The target is a DUF4252 domain-containing protein from Prevotellaceae.

Target sequence: MSFFNKPMLMKKILWMLLLLVNFQWVSAQEAQALINEFKTQKSAEYMNVSHAMMGIAALKVKNDNVKALLKQIKTMKILELSECDKNVRKKFIEKAQKLTVKGYEECTRVRDGDDNTLILMKGNDKVINELLVLSNDKNDCTCVLVIGQIDMNSLQGVIDMVKANAD

Starting nanobody, numbered sequentially: QVQLVESGGGLVQPGGSLRLSCAASGFTVSDVMTNWYRQVPGQGLEWVTSILASGRLFYADSVKGRFTVSRDNPKSTVSLQMNSLKPEDTGVYYCMAFVAGKGITSHWGQGTQVTVSS

Modelled complex:
């Protein structure tokens, strides 16, 4: 009896699982690509909070609810454009709004003259894979991209956490 | 001034229905994510449903197929139709919106009591 089919089938299943994992991150590349384009602009400030740093932060946090939120986050990318030229900030906002044609959905949008606040999400019916929070006013322009497996129960807490970092 | 006011709570028998309303003022309801939460006796605050600015709807598994969220933009209201009510649905129901100002701010209503009991 030949056993060649058993090992080959297991390898095919493992490769399909690897492809599925990689496919989940394709949509993150569009928002991440936007962040990557602008993080090198003159006077831009950028911070990437890695999964390892999220794990370290979770060990130091006393609040059990905040610990649970941190487990759902793979990375948080913070882009400060506040000191950039107005043309750079305007271009960033326009490109962020165009993410809606790339499978991002508007959670909240507000436009008041030149001021913009935008919350975009991408995911499925159960899980938010990407949450982008953009706040732009006369003096400040901040974008936070949260990447992970965020359930709807945790969305308020994640937005509160993003708000604390944008201040 | 941003304000959210819930109404429509009451006492109903199991299997009954209620319609909750969230009257919004101080912002455009179609521009923001609006959420329903409930405080169940002996438990924490539980997310129930959301409606996004885009119009997409989300429901907790415990209420899918029984509850329907909707938005009436001219009347500046968000409604929650609750059907096939169970004793486990008893609680104080809160409307919350993520409203922009300087940054993102969550605004909560005062809540409305729903009691499902025979």
């Amino acid at each position: 009896m030949s056993f060649f089919n058993k090992p080959m089938l297991m390898k095919k299943i493992l490769w399909m699982l690897l492809l599925l994992v990689n496919f989940q991150w394709v949509s993150a590349q569009e928002a991440q690509a936007l962040i990557n384009e602008f993080k090198t602009q003159k006077s831009a400030e950028y911070m990437n909070v890695s999964h390892a740093m999220m794990g370290i932060a979770a060990l130091k946090v006393k609040n059990d609810n905040v610990k649970a939120l941190l487990k759902q986050i793979k990375t948080m990318k913070i882009l400060e454009l506040s000191e950039c030229d107005k043309n750079v900030r305007k271009k960033f906002i326009e490109k962020a709004q165009k993410l809606t044609v790339k499978g991002y959905e508007e959670c909240t949008r507000v436009r008041d003259g030149d001021d913009n606040t935008l919350i975009l999400m991408k995911g499925n019916d159960k899980v938010i894979n990407e949450l982008l929070v953009l706040s732009n006013d006369k003096n400040d322009c901040t974008c936070v991209l949260v990447i992970g497996q965020i359930d709807m129960n945790s969305l308020q807490g994640v937005i509160d956490m993003v708000k604390a970092n944008a201040d | 001034q941003v304000q959210l006011v819930e109404s429509g709570g009451g006492l109903v028998q199991p299997g009954g229905s209620l319609r909750l309303s969230c009257a919004a003022s101080g912002f455009t309801v179609s521009d923001v994510m609006t959420n329903w939460y409930r405080q169940v006796p002996g438990q924490g605050l539980e997310w129930v449903t959301s409606i996004l600015a885009s119009g997409r709807l989300f429901y907790a598994d415990s209420v899918k197929g029984r509850f329907t969220v909707s938005r009436d933009n001219p009347k500046s209201t968000v409604s929650l139709q609750m059907n096939s009510l169970k004793p486990e649905d008893t609680g104080v129901y809160y409307c919350m919106a993520f409203v922009a100002g300087k940054g993102i701010t969550s605004h909560w209503g005062q809540g409305t009591q729903v009691t499902v009991s025979s």

All structures and binding effects here are computed, not measured.

## Variant 1

If S50I, L52Y, A53P and S54T are made, binding is likely to be much poorer. In the starting design, CDR2 residues A53 and S54 form backbone hydrogen bonds with target E106, and A53 also with C107. These all disappear. Proline has no amide hydrogen to donate, making it a plausible cause, though the substitutions are not tested separately.

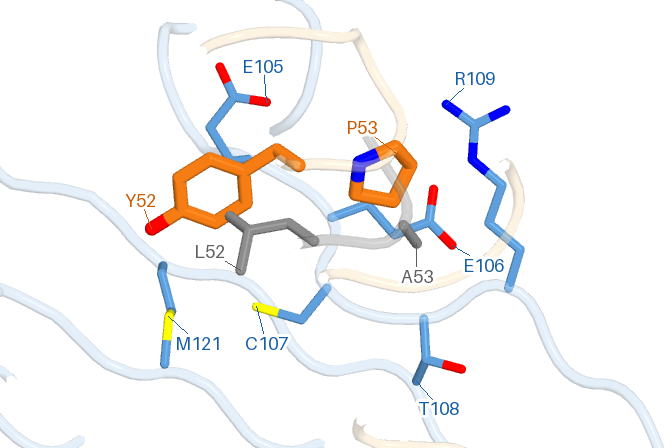
L52Y and A53P near target E105, E106, C107 and M121, with old side chains gray, new ones orange and target residues blue. Throughout, dashed lines are the polar contacts of just the one model drawn; a bond that most other predictions lack is treated as absent in the text.

## Variant 2

The S30T, M33Y, R56H, S106A variant, modelled with the target, is seemingly a far weaker binder. In CDR1, Y33 keeps methionine's backbone bonds but stops packing against target C107. In CDR2, H56 replaces a salt bridge to target D125 with hydrogen bonds to D125 and E105. Poorer packing and weaker charge pairing may both contribute.

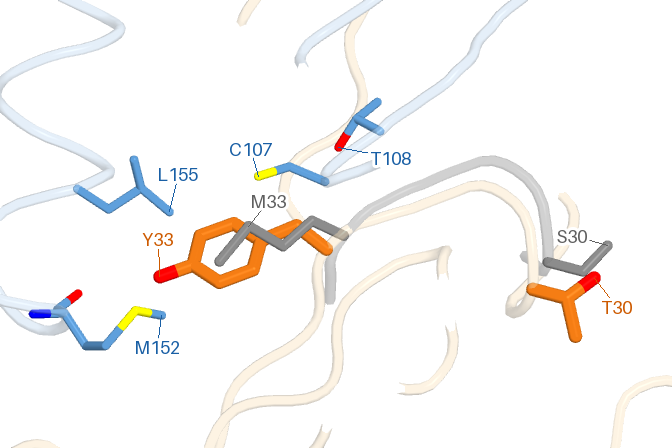
M33Y and S30T, with target C107, T108, M152 and L155.

## Variant 3

With V32Q and A53H, predicted binding goes down. V32 rests against target T108, whereas the longer, polar glutamine only grazes it. H53 keeps the backbone bond to target C107 but loses the one to E106, suggesting that a bulky residue here disturbs the backbone pairing.

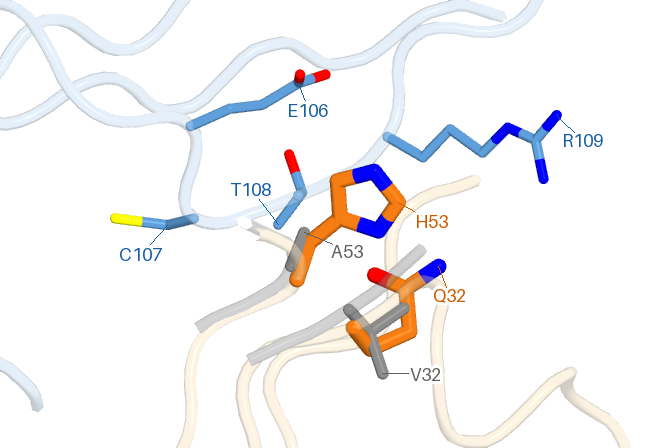
A53H and V32Q beside target E106 to R109.

## Variant 4

The D31Q, M33V, S54Y, R56L variant's engagement with the target likely fades sharply. No reliable pose emerges, so the new contacts are unknown. The old side chains supplied salt bridges from D31 to target R109 and from R56 to target D125, a hydrogen bond from S54 to target E105, and packing from M33. Removing so much together probably leaves too little to anchor the loops.

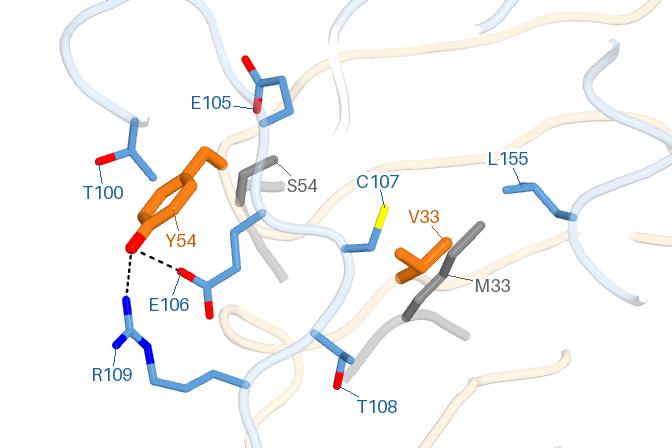
S54Y and M33V, with target E105 to R109 and L155.

## Variant 5

R56E with F98K raises a flag for a large possible affinity loss. Again the binder cannot be placed with confidence. In the baseline pose, glutamate at 56 would face the acidic target residues E105 and D125. Lysine would bring charge to the spot where CDR3's F98 lies against target Q156 and I159. Either mismatch could be costly.

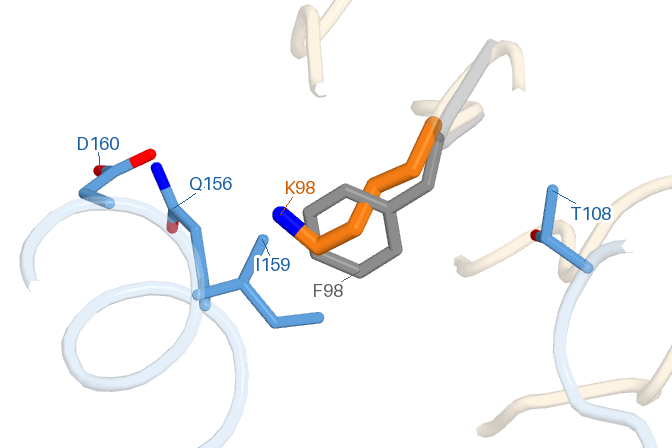
F98K laid onto the baseline pose, near target T108, Q156, I159 and D160.

## Variant 6

If V32T and I104V are made, binding is likely to be better. In CDR3, the shorter V104 keeps target I119 and trades T117 for I159, a more hydrophobic partner. T32 touches target T108 only lightly, so its contacts offer no explanation for the gain. Neither substitution can be credited alone, and both enter the baseline.

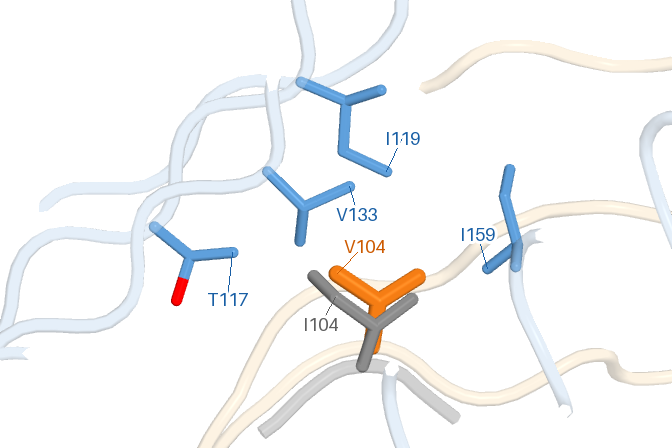
I104V among target T117, I119, V133 and I159.

## Variant 7

Modelled in complex, the S30G, S54F variant appears to bind far more weakly. S30 had little target contact to lose. F54, however, merely leans on target E106, giving up serine's backbone bond there and its hydrogen bond to target E105. This acidic edge seems to suit a small polar residue better than an aromatic ring.

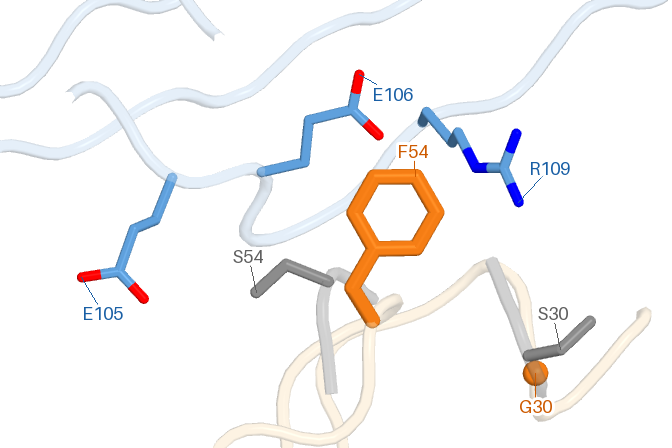
S54F and S30G, with target E105, E106 and R109.

## Variant 8

Under D31S and T32K, predicted binding drops steeply. S31 retains the backbone bond to target R109 but loses the salt bridge and packing. K32 gains contacts with target R109 and V110, yet the pair removes a negative charge and adds a positive one beside an arginine, which probably outweighs them.

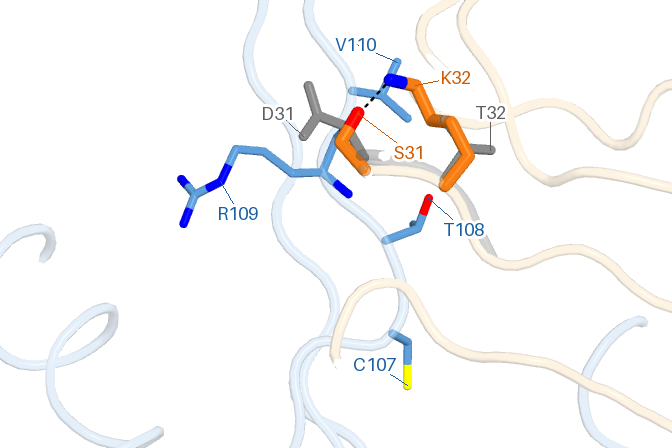
D31S and T32K alongside target C107 to V110.

## Variant 9

Engagement likely weakens in the S50F, F98S, T105V, S106R variant. F50 gains packing on target M152 and L155, and R106 forms a salt bridge with target D160. But S98 is too small to cover target L155 and I159 as phenylalanine does, and V105 leaves target K163. The lost hydrophobic cover may matter more than the additions.

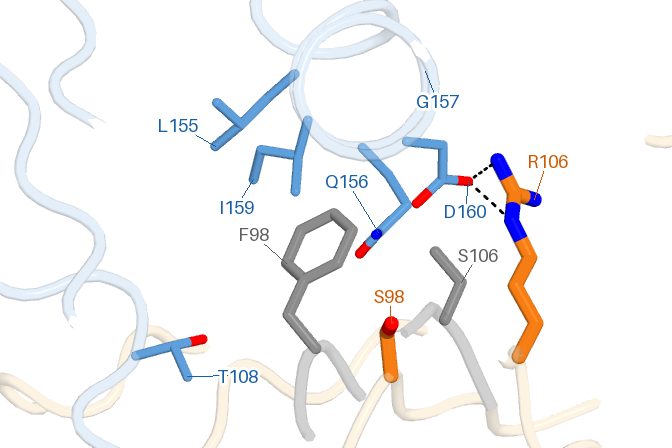
F98S and S106R, with target L155, Q156, I159 and D160.

## Variant 10

T28P, S54G, L57T and V104I together flag a possible affinity loss. Binder positions 28 and 57 have no lasting target contact before or after. G54 keeps the backbone bond to target E106 but has no hydroxyl for E105, a plausible cost. I104 adds target T117 to valine's contacts without rescuing the variant.

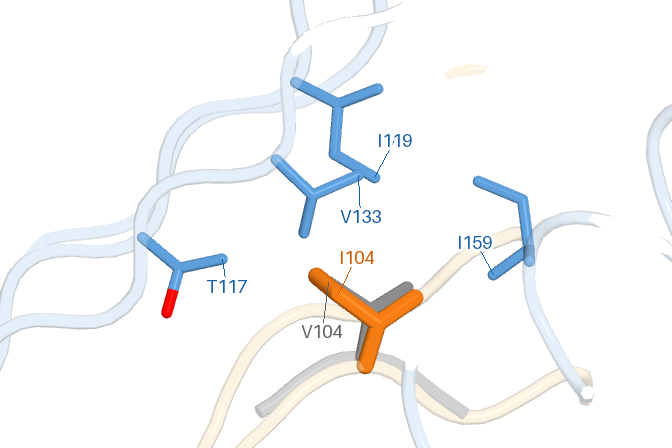
V104I facing target T117, I119, V133 and I159.

## Variant 11

If V104Y and S106R are made, much poorer binding is expected. Y104 extends beyond valine's contacts to target T108, T117 and K163, and R106 turns a hydrogen bond with target D160 into a salt bridge. Meanwhile, the binder's W47, D61 and F98 lose polar contacts. The larger side chains may shift the whole binder, so local gains can mislead.

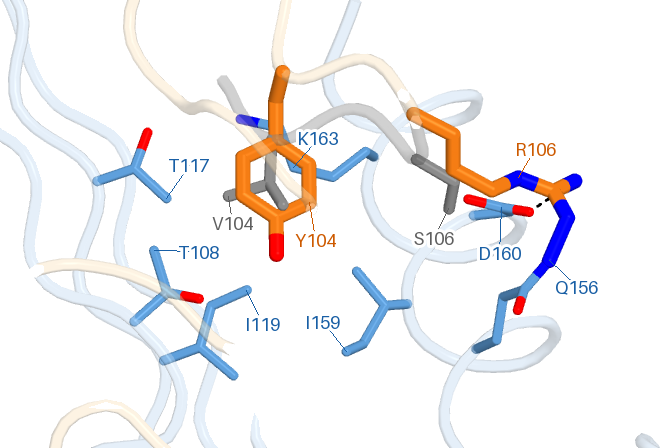
V104Y and S106R, with target T117, I119, I159, D160 and K163.

## Variant 12

The modelled S30A, T32S, V104I, S106L variant is seemingly a weaker binder. I104 exchanges target I159 for T117 and K163, while L106 gives up the hydrogen bond to target D160 and rests on Q156. In CDR1, D31 switches its salt bridge from target R109 to R111. The changes are too scattered to single out a cause.

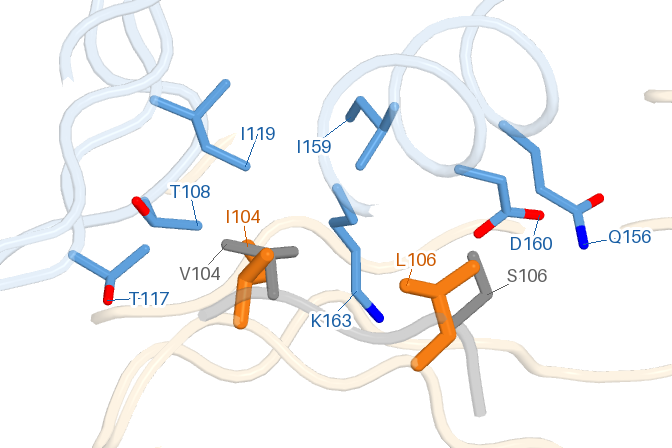
V104I and S106L, with target T117, I119, Q156, I159, D160 and K163.

## Variant 13

With T28I, M33W, F58L and F98I, predicted binding goes up. M33 reaches target C107, M121 and L155; W33 keeps these and adds I119, I128, L131 and M152. Its broad ring appears to fill a hydrophobic pocket between the target's strands and helix.

I98 preserves packing on target L155 and I159, and I28 newly meets target R111. L58 withdraws from target M121 and M152, which W33 covers. Tryptophan is the likeliest contributor, though it is not isolated. All four substitutions join the baseline.

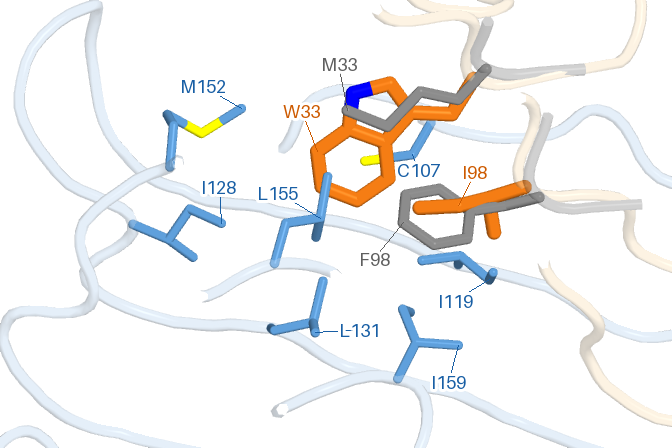
M33W and F98I, with target C107, I119, I128, L131, M152, L155 and I159.

## Variant 14

The R56Q, T105S variant's engagement likely remains steady. Q56 still lies against target E105 but lacks the salt bridge that R56 makes with it in this baseline, so that charge pair seems dispensable. Binder position 105 loses only a glancing contact with target K163. The baseline is unchanged.

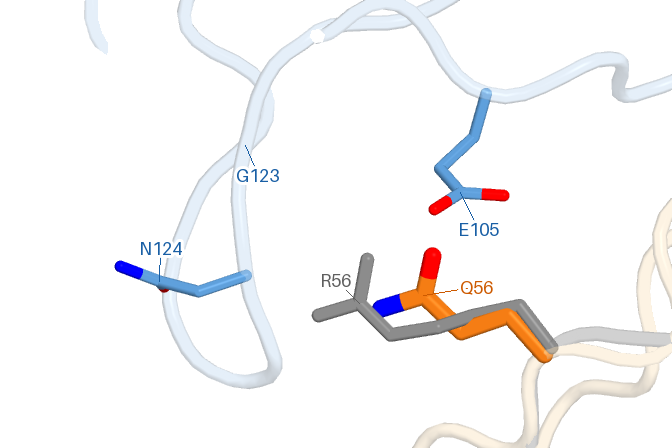
R56Q near target E105, G123 and N124.

## Variant 15

L58K with Y59R is flagged as probably neutral for affinity. K58 gains a salt bridge to target E105 and contacts with M121 and N124, while R59 stays peripheral. The binder's S54 loses its hydrogen bond to E105, so the gains may simply offset the losses. Neither substitution is kept.

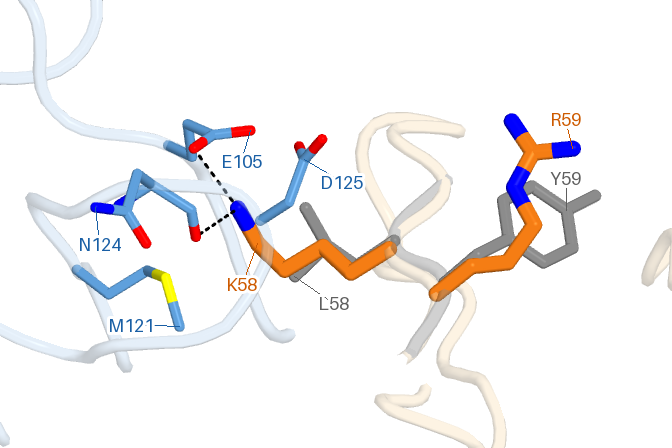
L58K and Y59R, with target E105, M121, N124 and D125.

## Variant 16

If W33V, L52N, Y59H and G101N are made, binding is likely to be far poorer. V33 keeps its backbone bond and packing with target C107 but vacates the rest of the pocket. N52 loses leucine's packing on target E105 and M121, and N101 loses a backbone bond to target T117. The emptied pocket is probably the main cost.

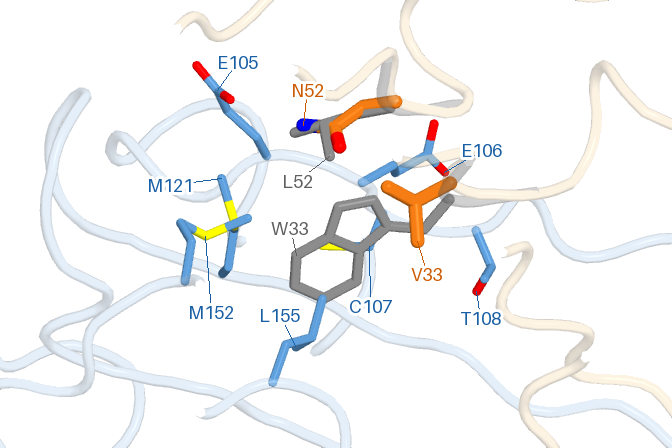
W33V and L52N, with target E105, C107, M121, M152 and L155.

## What the target wants

The best predicted binder is variant 13, which differs from the start by T28I, V32T, M33W, F58L, F98I and I104V.

Final sequence: QVQLVESGGGLVQPGGSLRLSCAASGFIVSDTWTNWYRQVPGQGLEWVTSILASGRLLYADSVKGRFTVSRDNPKSTVSLQMNSLKPEDTGVYYCMAIVAGKGVTSHWGQGTQVTVSS

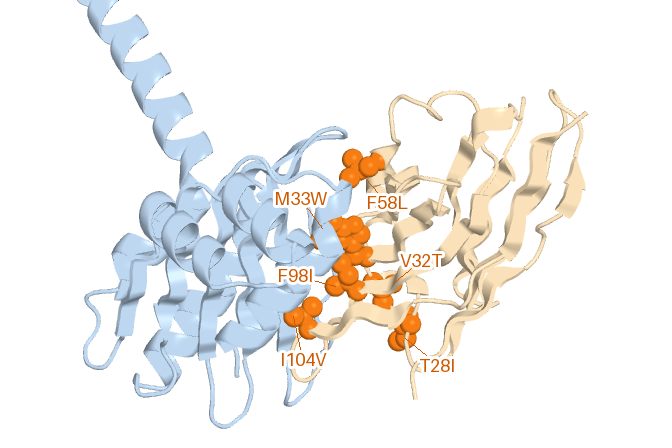
The final complex, with the target pale blue, the binder pale orange and the side chains that differ from the start as orange spheres.

The predictions favor a hydrophobic center. Tryptophan at binder position 33 spans the pocket lined by target I119, M121, I128, L131, M152 and L155, while variants with tyrosine or valine there fare poorly. Around it, they favor leucine at 52, a hydrophobic residue at 98 against target L155 and I159, and compact valine at 104 against target I119 and I159.

Beside this center, binder positions 31, 33, 53 and 54 pair through their backbones with the target's E106 to R109 loop. The models prefer aspartate at 31, facing target R109 and R111, small alanine at 53, and serine at 54, facing target E105. Positions 56, 58 and 59 tolerate some polar substitutions, though added positive charge brings no predicted gain.

The results argue against proline or bulk at 53, aromatics at 54, lysine at 32, an acid at 56, polar residues at 98, and large side chains at 104 and 106. Because every variant combines substitutions, each of these preferences remains an inference.